User: The target is an ABC-type transport auxiliary lipoprotein component domain-containing protein from Rhodobacterales. How does this minibinder sit on it?

Target: MTYRTTLLALTLSLLAACGGGTIERYAVPASSQTADLPRISSRYGSIELREVSLPSYASSEEIAKRGETGAITSESSLLWADQPSRGMTLELARLLGLMTRAQVAAEPWPFLDRAAALVDIRVEQMLADADGTFRLSGQYYVAPDSGVGGRSGLFDLSAPIVGEGASAIAAARGQVVRSLAEEIARRGLR

Starting binder: MLERMRRDLRELAAKGDRREYRKLKRELRRYEADLASGEYSPRAERHPDVYRAKVEMLGEAIAEM

Modelled complex:
């Protein structure tokens, strides 16, 4: 009787010890990202946004960091709320739509009439850098449905990571994505 | 997306407007060309199922006008 009670208590203790923690995921704060957006005239009334292309190290839900030695690392405990390619694509579509008043949607194009332009964004760097900034660099392309008058540009954007933890990193990502939308609107769509 | 588009096309077909008929035929031809060319339509290449569905819905709506 006594050893059965001890064995049961030990088994229950082992089950309790296996109890897990929570997985925390961090979203970009929408309200601060969309506050006081400029209005930028677009040459195109409708815009299809291709899903943003990310480098391999930045394509998972894990937040990528670059250390002082140049090594890029991530942790399974520091996660975006969504796959970053999908999340950034939806953020950019919203921001471009709000800035330009054009009909902007992520691929596949959900309307019958084809979009007047296709926007393609190819990110080369997306990480929290050792200097305390979140960095976003790459190339964008604007391809009109007409087949003529396409544009492209390079971007190398950053925002300070203000505060601590993954929520500060997510806020900084929100700022660079806002800056990217403005860059594309001003240089690619106007 | 497809469900709303089907509803909108049925409403257009019910009206029988000649301008809309010509517009729908033009759009159908564009999507058919995209599917056939593949190489020159990266949108159709990435989403062939969506483009095939649009061709089907356009054909159905045109046939009902």
């Amino acid at each position: 009787m006594t050893y059965r009670t001890t064995l049961l208590a030990l088994t229950l203790s082992l089950l309790a010890a296996c109890g897990g923690g929570t997985i925390e995921r961090y979203a970009v704060p929408a309200s601060s990202q969309t506050a006081d957006l400029p209005r930028i005239s677009s040459r195109y009334g409708s815009i299809e946004l291709r899903e943003v292309s990310l480098p391999s190290y930045a394509s998972s839900e894990e937040i990528a960091k670059r250390g002082e030695t140049g090594a890029i690392t991530s942790e399974s405990s520091l996660l975006w709320a969504d796959q970053p390619s999908r999340g950034m694509t939806l953020e950019l579509a919203r921001l471009l739509g709000l800035m330009t008043r054009a009909q902007v949607a992520a691929e596949p194009w959900p309307f019958l009439d084809r979009a007047a332009a296709l926007v393609d964004i190819r990110v080369e760097q997306m990480l929290a850098d050792a200097d305390g900034t979140f960095r976003l660099s790459g190339q964008y392309y604007v391809a009109p449905d007409s087949g003529v008058g396409g544009r492209s540009g390079l971007f190398d954007l950053s925002a300070p990571i203000v505060g601590e933890g993954a929520s500060a990193i997510a806020a900084a990502r929100g700022q660079v994505v806002r800056s990217l939308a403005e860059e594309i609107a001003r240089r690619g769509l106007r | 997306m497809l469900e709303r588009m089907r509803r909108d096309l049925r409403e257009l077909a019910a009206k029988g407007d000649r301008r809309e008929y010509r517009k729908l035929k033009r759009e159908l031809r564009r999507y058919e060309a995209d599917l056939a060319s593949g190489e020159y339509s990266p949108r159709a290449e990435r989403h062939p199922d969506v483009y095939r569905a649009k061709v089907e819905m356009l054909g159905e709506a045109i046939a009902e006008m």

Reply: Its three helices gather around the target's loop from Glu107 to Ala115, which has a hydrophobic middle. The binder's second helix and the loop after it also form salt bridges with target Glu48, Glu107, Asp113, Arg114 and Asp145. Every structure and outcome here is a prediction, with no measured affinity behind it.

User: Binder Glu27 sits near the target's like-charged Asp113, and Lys54 hydrogen-bonds to the target backbone at Trp109 and Phe111. How does Glu27Leu with Lys54Gln fare?

Reply: It is predicted to fare worse. Leu27 packs against target Leu112, but Gln54 only grazes Trp109, and binder Met5 and Leu58 lose Leu112. Losing lysine's hydrogen bonds may be the cost. The starting design remains our template, the best so far.

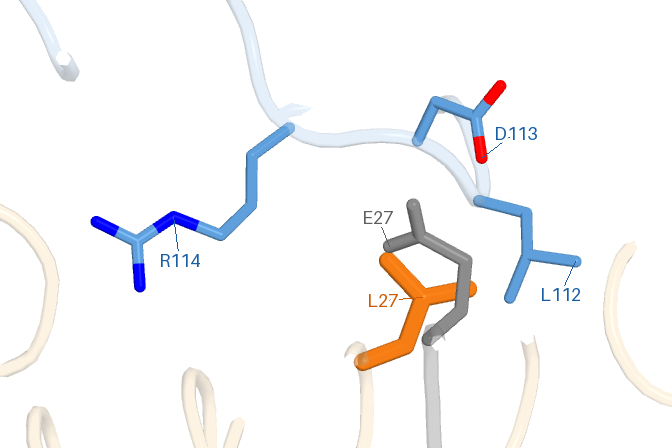
Glu27Leu beside target Leu112, Asp113 and Arg114, with the old side chain gray, the new orange and target residues blue. In every panel, a dashed line is a polar contact in that particular model; the description keeps to bonds found in a majority of the models.

User: Binder Leu58, in helix 3, rests on target Leu112. Would Glu27Leu with Leu58Ile raise or lower binding?

Reply: Raise it greatly, by prediction, so this becomes the template. Leu27 meets target Leu112 and Arg114, Ile58 keeps Leu112, and binder Arg30 and Arg43 gain backbone hydrogen bonds. Trading charge repulsion for hydrophobic packing plausibly helps, though neither mutation is isolated.

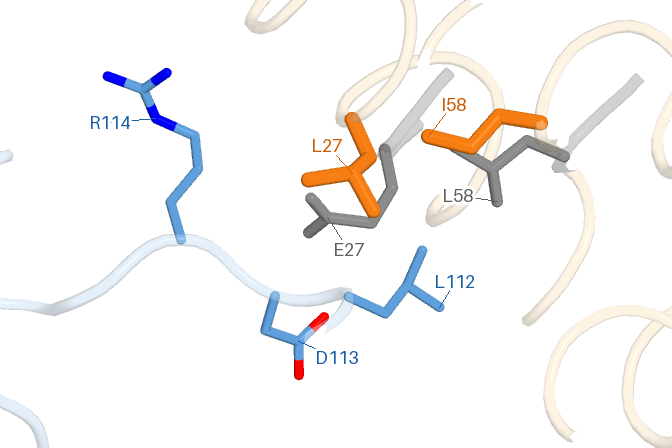
Glu27Leu and Leu58Ile with target Leu112, Asp113 and Arg114.

User: Binder Tyr31 hydrogen-bonds to target Leu112's backbone and leans on Arg114, while Pro42 touches target Leu118. Does Tyr31Phe with Pro42Ser impair binding?

Reply: Yes, predicted binding is impaired. Phe31 keeps Arg114 but lacks the bonding hydroxyl. Ser42's backbone bonds to target Arg50, while Leu118 loses both this residue and binder Arg43. Either mutation could be responsible.

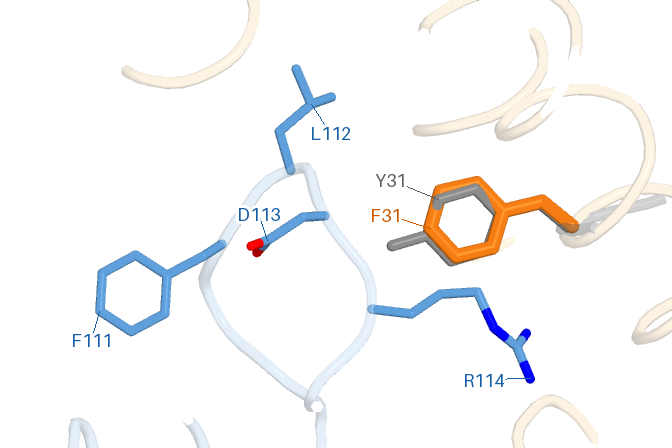
Tyr31Phe beside target Phe111, Leu112, Asp113 and Arg114.

User: Binder Leu27 and Tyr31 both contact target Leu112 and Arg114. Explain what Leu27Asn with Tyr31Leu does.

Reply: It sharply weakens modelled binding. Asn27 hydrogen-bonds to target Asp113, and Leu31 makes no lasting contact. One polar bond apparently cannot replace what the leucine and tyrosine provided together.

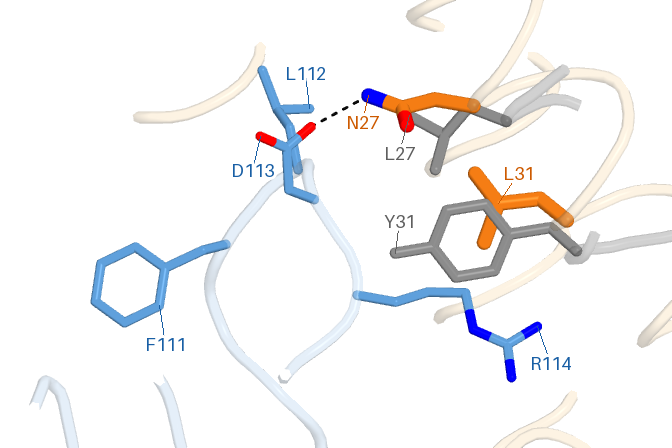
Leu27Asn and Tyr31Leu with target Phe111, Leu112, Asp113 and Arg114.

User: Binder Asp8, in helix 1, has no steady partner, and Val50, in helix 3, touches target Pro108. Classify the effect of Asp8Gln with Val50Tyr.

Reply: Predicted binding is increased, and both enter the template. Gln8 reaches target Leu112, while Tyr50 covers Pro108 and Trp109 and bonds to Trp109's backbone. The longer side chains probably cover more of the loop, though their shares are unclear.

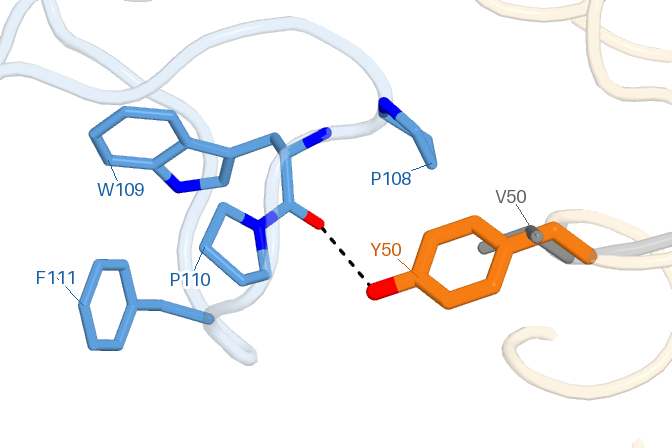
Val50Tyr beside target Pro108, Trp109, Pro110 and Phe111.

User: Binder Arg30 lies against target Arg114 and pairs with Asp145, while Asp34 pairs with Arg114. Is Arg30Tyr with Asp34Tyr a gain or a loss?

Reply: A large predicted loss. Tyr30 still touches Arg114, but Tyr34 finds no stable contact. Both salt bridges vanish, suggesting that this patch prefers complementary charges to aromatic bulk.

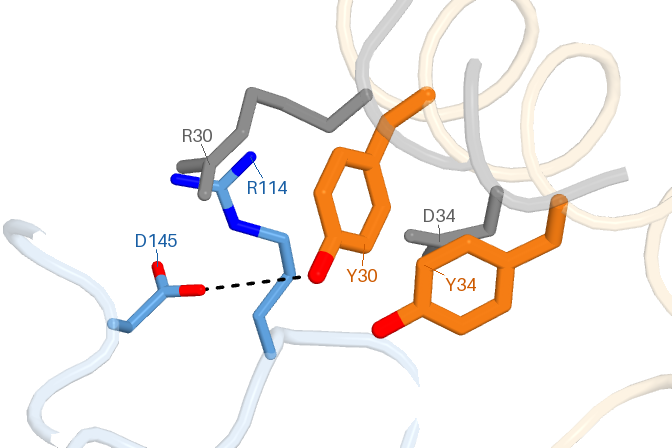
Arg30Tyr and Asp34Tyr with target Arg114 and Asp145.

User: Binder Leu27 rests on target Leu112 and Arg114, and Tyr50 on Pro108 and Trp109. How does Leu27Gln with Tyr50Ile compare with the template?

Reply: It fares far worse in the model. Gln27 merely brushes target Leu112, Asp113 and Arg114, and Ile50 hardly reaches Pro108. Packing probably suffers on both sides of the loop.

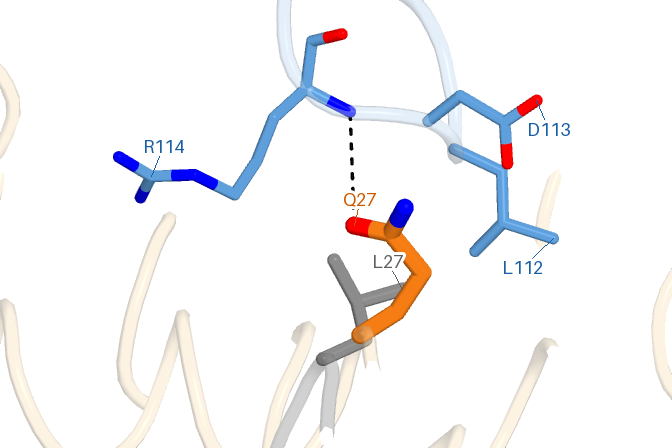
Leu27Gln beside target Leu112, Asp113 and Arg114.

User: Binder Met5 spans target Pro110, Phe111 and Leu112, and Arg30 pairs with Asp145. Would Met5Thr with Arg30Asn raise or lower binding?

Reply: Lower it, by prediction. Thr5 keeps only Leu112, and Asn30 touches target Arg114 without bridging to Asp145. Reduced hydrophobic cover, the missing charge, or both could explain it.

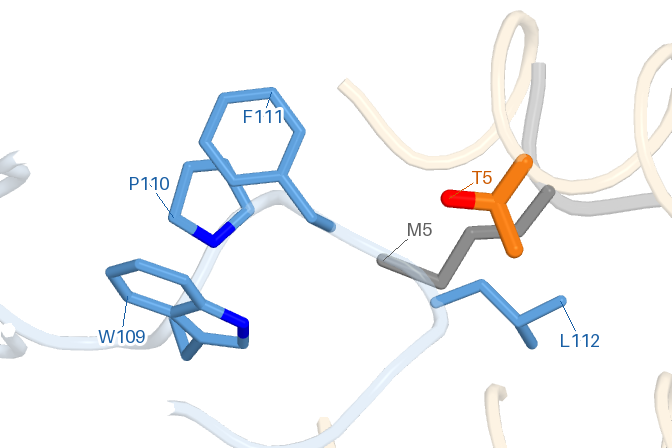
Met5Thr beside target Trp109, Pro110, Phe111 and Leu112.

User: Starting from that same three-residue contact, does Met5Phe alone impair binding?

Reply: No, it improves predicted binding and joins the template. Phe5 packs against target Phe111 and Leu112, and its backbone hydrogen-bonds to Pro110's. Binder Arg4 and Gln8 gain Phe111, and Gln8 bonds to Leu112's backbone. Although a few other contacts go, the ring seems to seat helix 1 better.

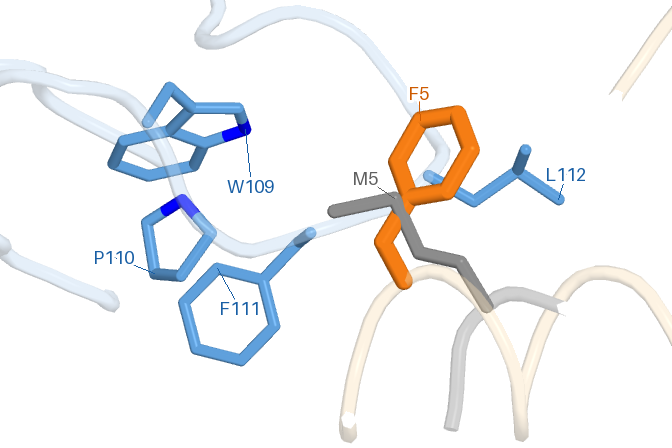
Met5Phe beside target Trp109, Pro110, Phe111 and Leu112.

User: In the binder's loop, Arg43 bridges target Glu48 and Asp145 and contacts Ala115 and Leu118. His47 bonds to target Glu107 and touches Pro108. What does Arg43Tyr with His47Gln do?

Reply: It severely impairs computed binding. Tyr43 touches target Arg114 and Leu118 and hydrogen-bonds to Asp145, while Gln47 keeps only Pro108. Two salt bridges and the Glu107 bond disappear, so these acids are likely less well satisfied.

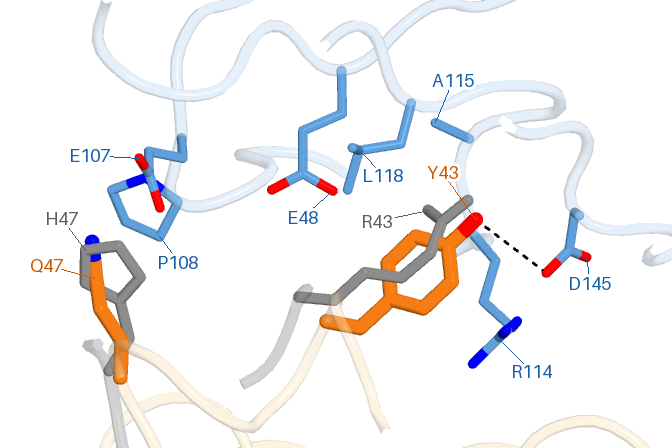
Arg43Tyr and His47Gln with target Glu48, Glu107, Pro108, Arg114, Ala115, Leu118 and Asp145.

User: Binder Tyr31 still bonds to target Leu112's backbone and lies against Arg114. How would you classify Tyr31Arg?

Reply: Predicted binding is greatly decreased. Arg31 keeps the hydrogen bond, so that alone is insufficient. It replaces ring packing with a positive charge near target Arg114, which probably repels it.

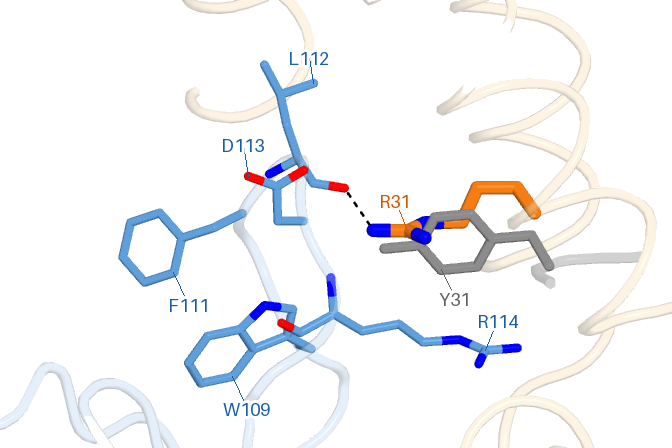
Tyr31Arg beside target Trp109, Phe111, Leu112, Asp113 and Arg114.

User: Binder Leu24, in helix 2, only skims target Leu112. Is Leu24Val a gain or a loss?

Reply: A heavy predicted loss. Val24 has no steady target contact, and binder His47 stops packing against target Glu107. Such small changes hardly explain the result; perhaps leucine supports the binder's fold, since valine is smaller and suits helices less.

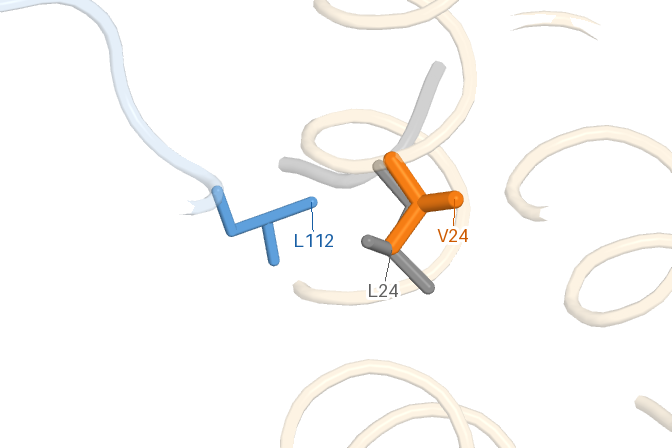
Leu24Val beside target Leu112.

User: Binder Lys23 pairs with target Asp113, and Asp34 with Arg114. How does Lys23Arg with Asp34Thr fare?

Reply: Far worse, by prediction. The binder cannot be placed reliably, so its new contacts are unknown. Threonine cannot form aspartate's salt bridge, but the arginine may also contribute.

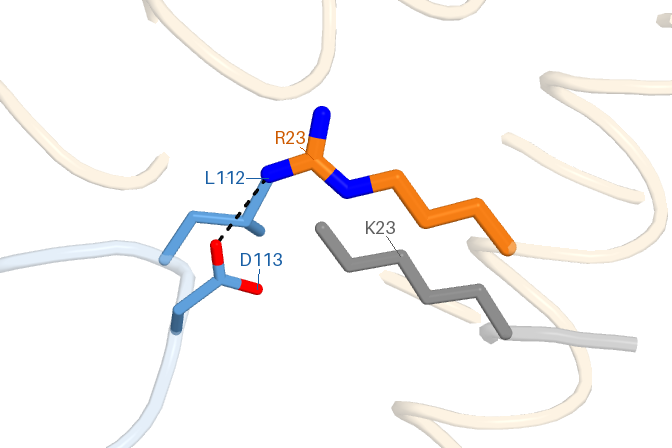
Lys23Arg beside target Leu112 and Asp113.

User: Binder Tyr50 covers target Pro108 and bonds to Trp109's backbone. Would Tyr50Phe raise or lower binding?

Reply: Neither; predicted binding is about unchanged, and the template keeps tyrosine. Phe50 packs against both target residues without the hydrogen bond, suggesting that the ring matters more than the hydroxyl.

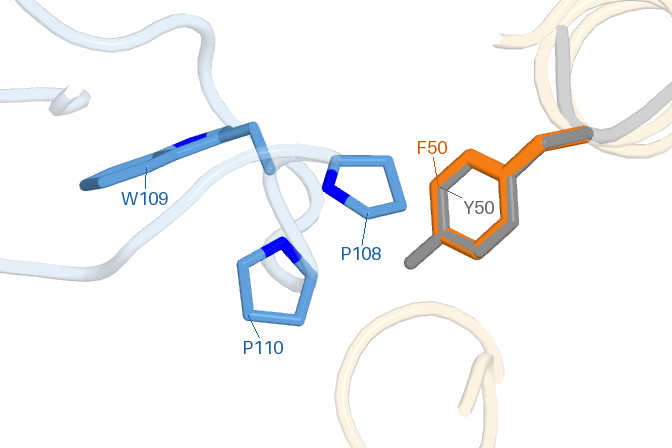
Tyr50Phe beside target Pro108, Trp109 and Pro110.

User: Binder Arg4 touches target Phe111, while His47 bonds to Glu107 and packs against it and Pro108. Does Arg4Ile with His47Phe impair binding?

Reply: No, modelled binding stays about level, and the template stands. Ile4 keeps Phe111, and Phe47 keeps both packing contacts without the hydrogen bond. Packing may suffice here, unless opposing effects cancel.

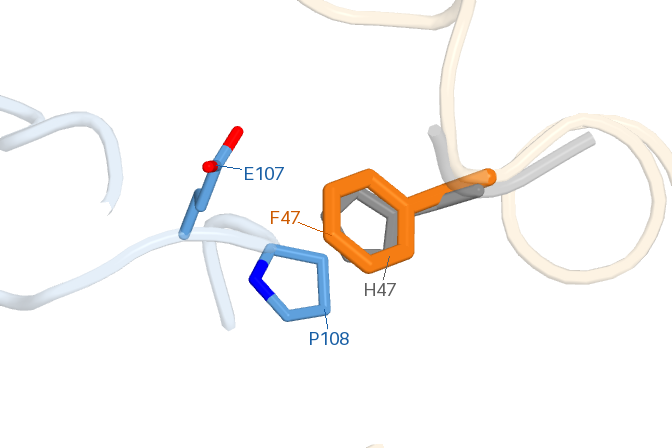
His47Phe beside target Glu107 and Pro108.

User: Which design is best overall?

Reply: The template carrying Met5Phe, Asp8Gln, Glu27Leu, Val50Tyr and Leu58Ile. It has a confidently modelled interface and is predicted to bind far better than the starting design.

Final binder: MLERFRRQLRELAAKGDRREYRKLKRLLRRYEADLASGEYSPRAERHPDYYRAKVEMIGEAIAEM

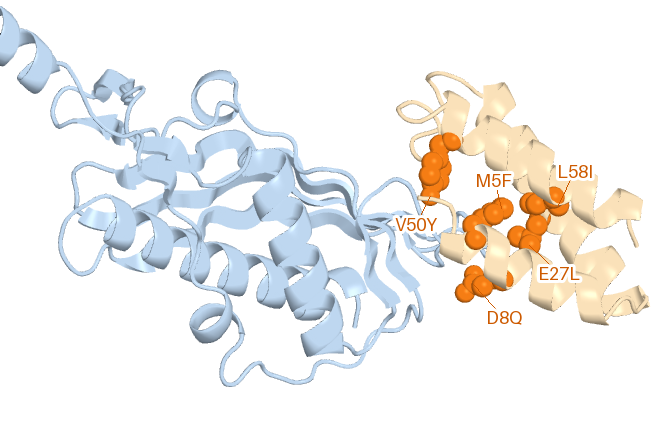
The final complex, with the target pale blue, the binder pale orange and side chains that differ from the start as orange spheres.

User: What does this target want from a binder?

Reply: The predictions favor close packing around its loop from Pro108 to Leu112. On the binder, that means phenylalanine at 5, leucine at 27 and an aromatic ring at 50, with Gln8 and Ile58 present in the best design. Binder Tyr31 offers both a backbone hydrogen bond and a ring against target Arg114, while Lys54 bonds to the target backbone at Trp109.

Around this, they favor complementary charges: binder Lys23 for target Asp113, Asp34 for Arg114, Arg30 for Asp145, and Arg43 for Glu48 and Asp145. Binder positions 4 and 47 appear more tolerant.

The clearest changes to avoid are arginine at 31 and valine at 24. Polar residues at 27, smaller ones at 5 or 50, and removing salt bridges also look unfavorable, though that evidence comes from paired mutations.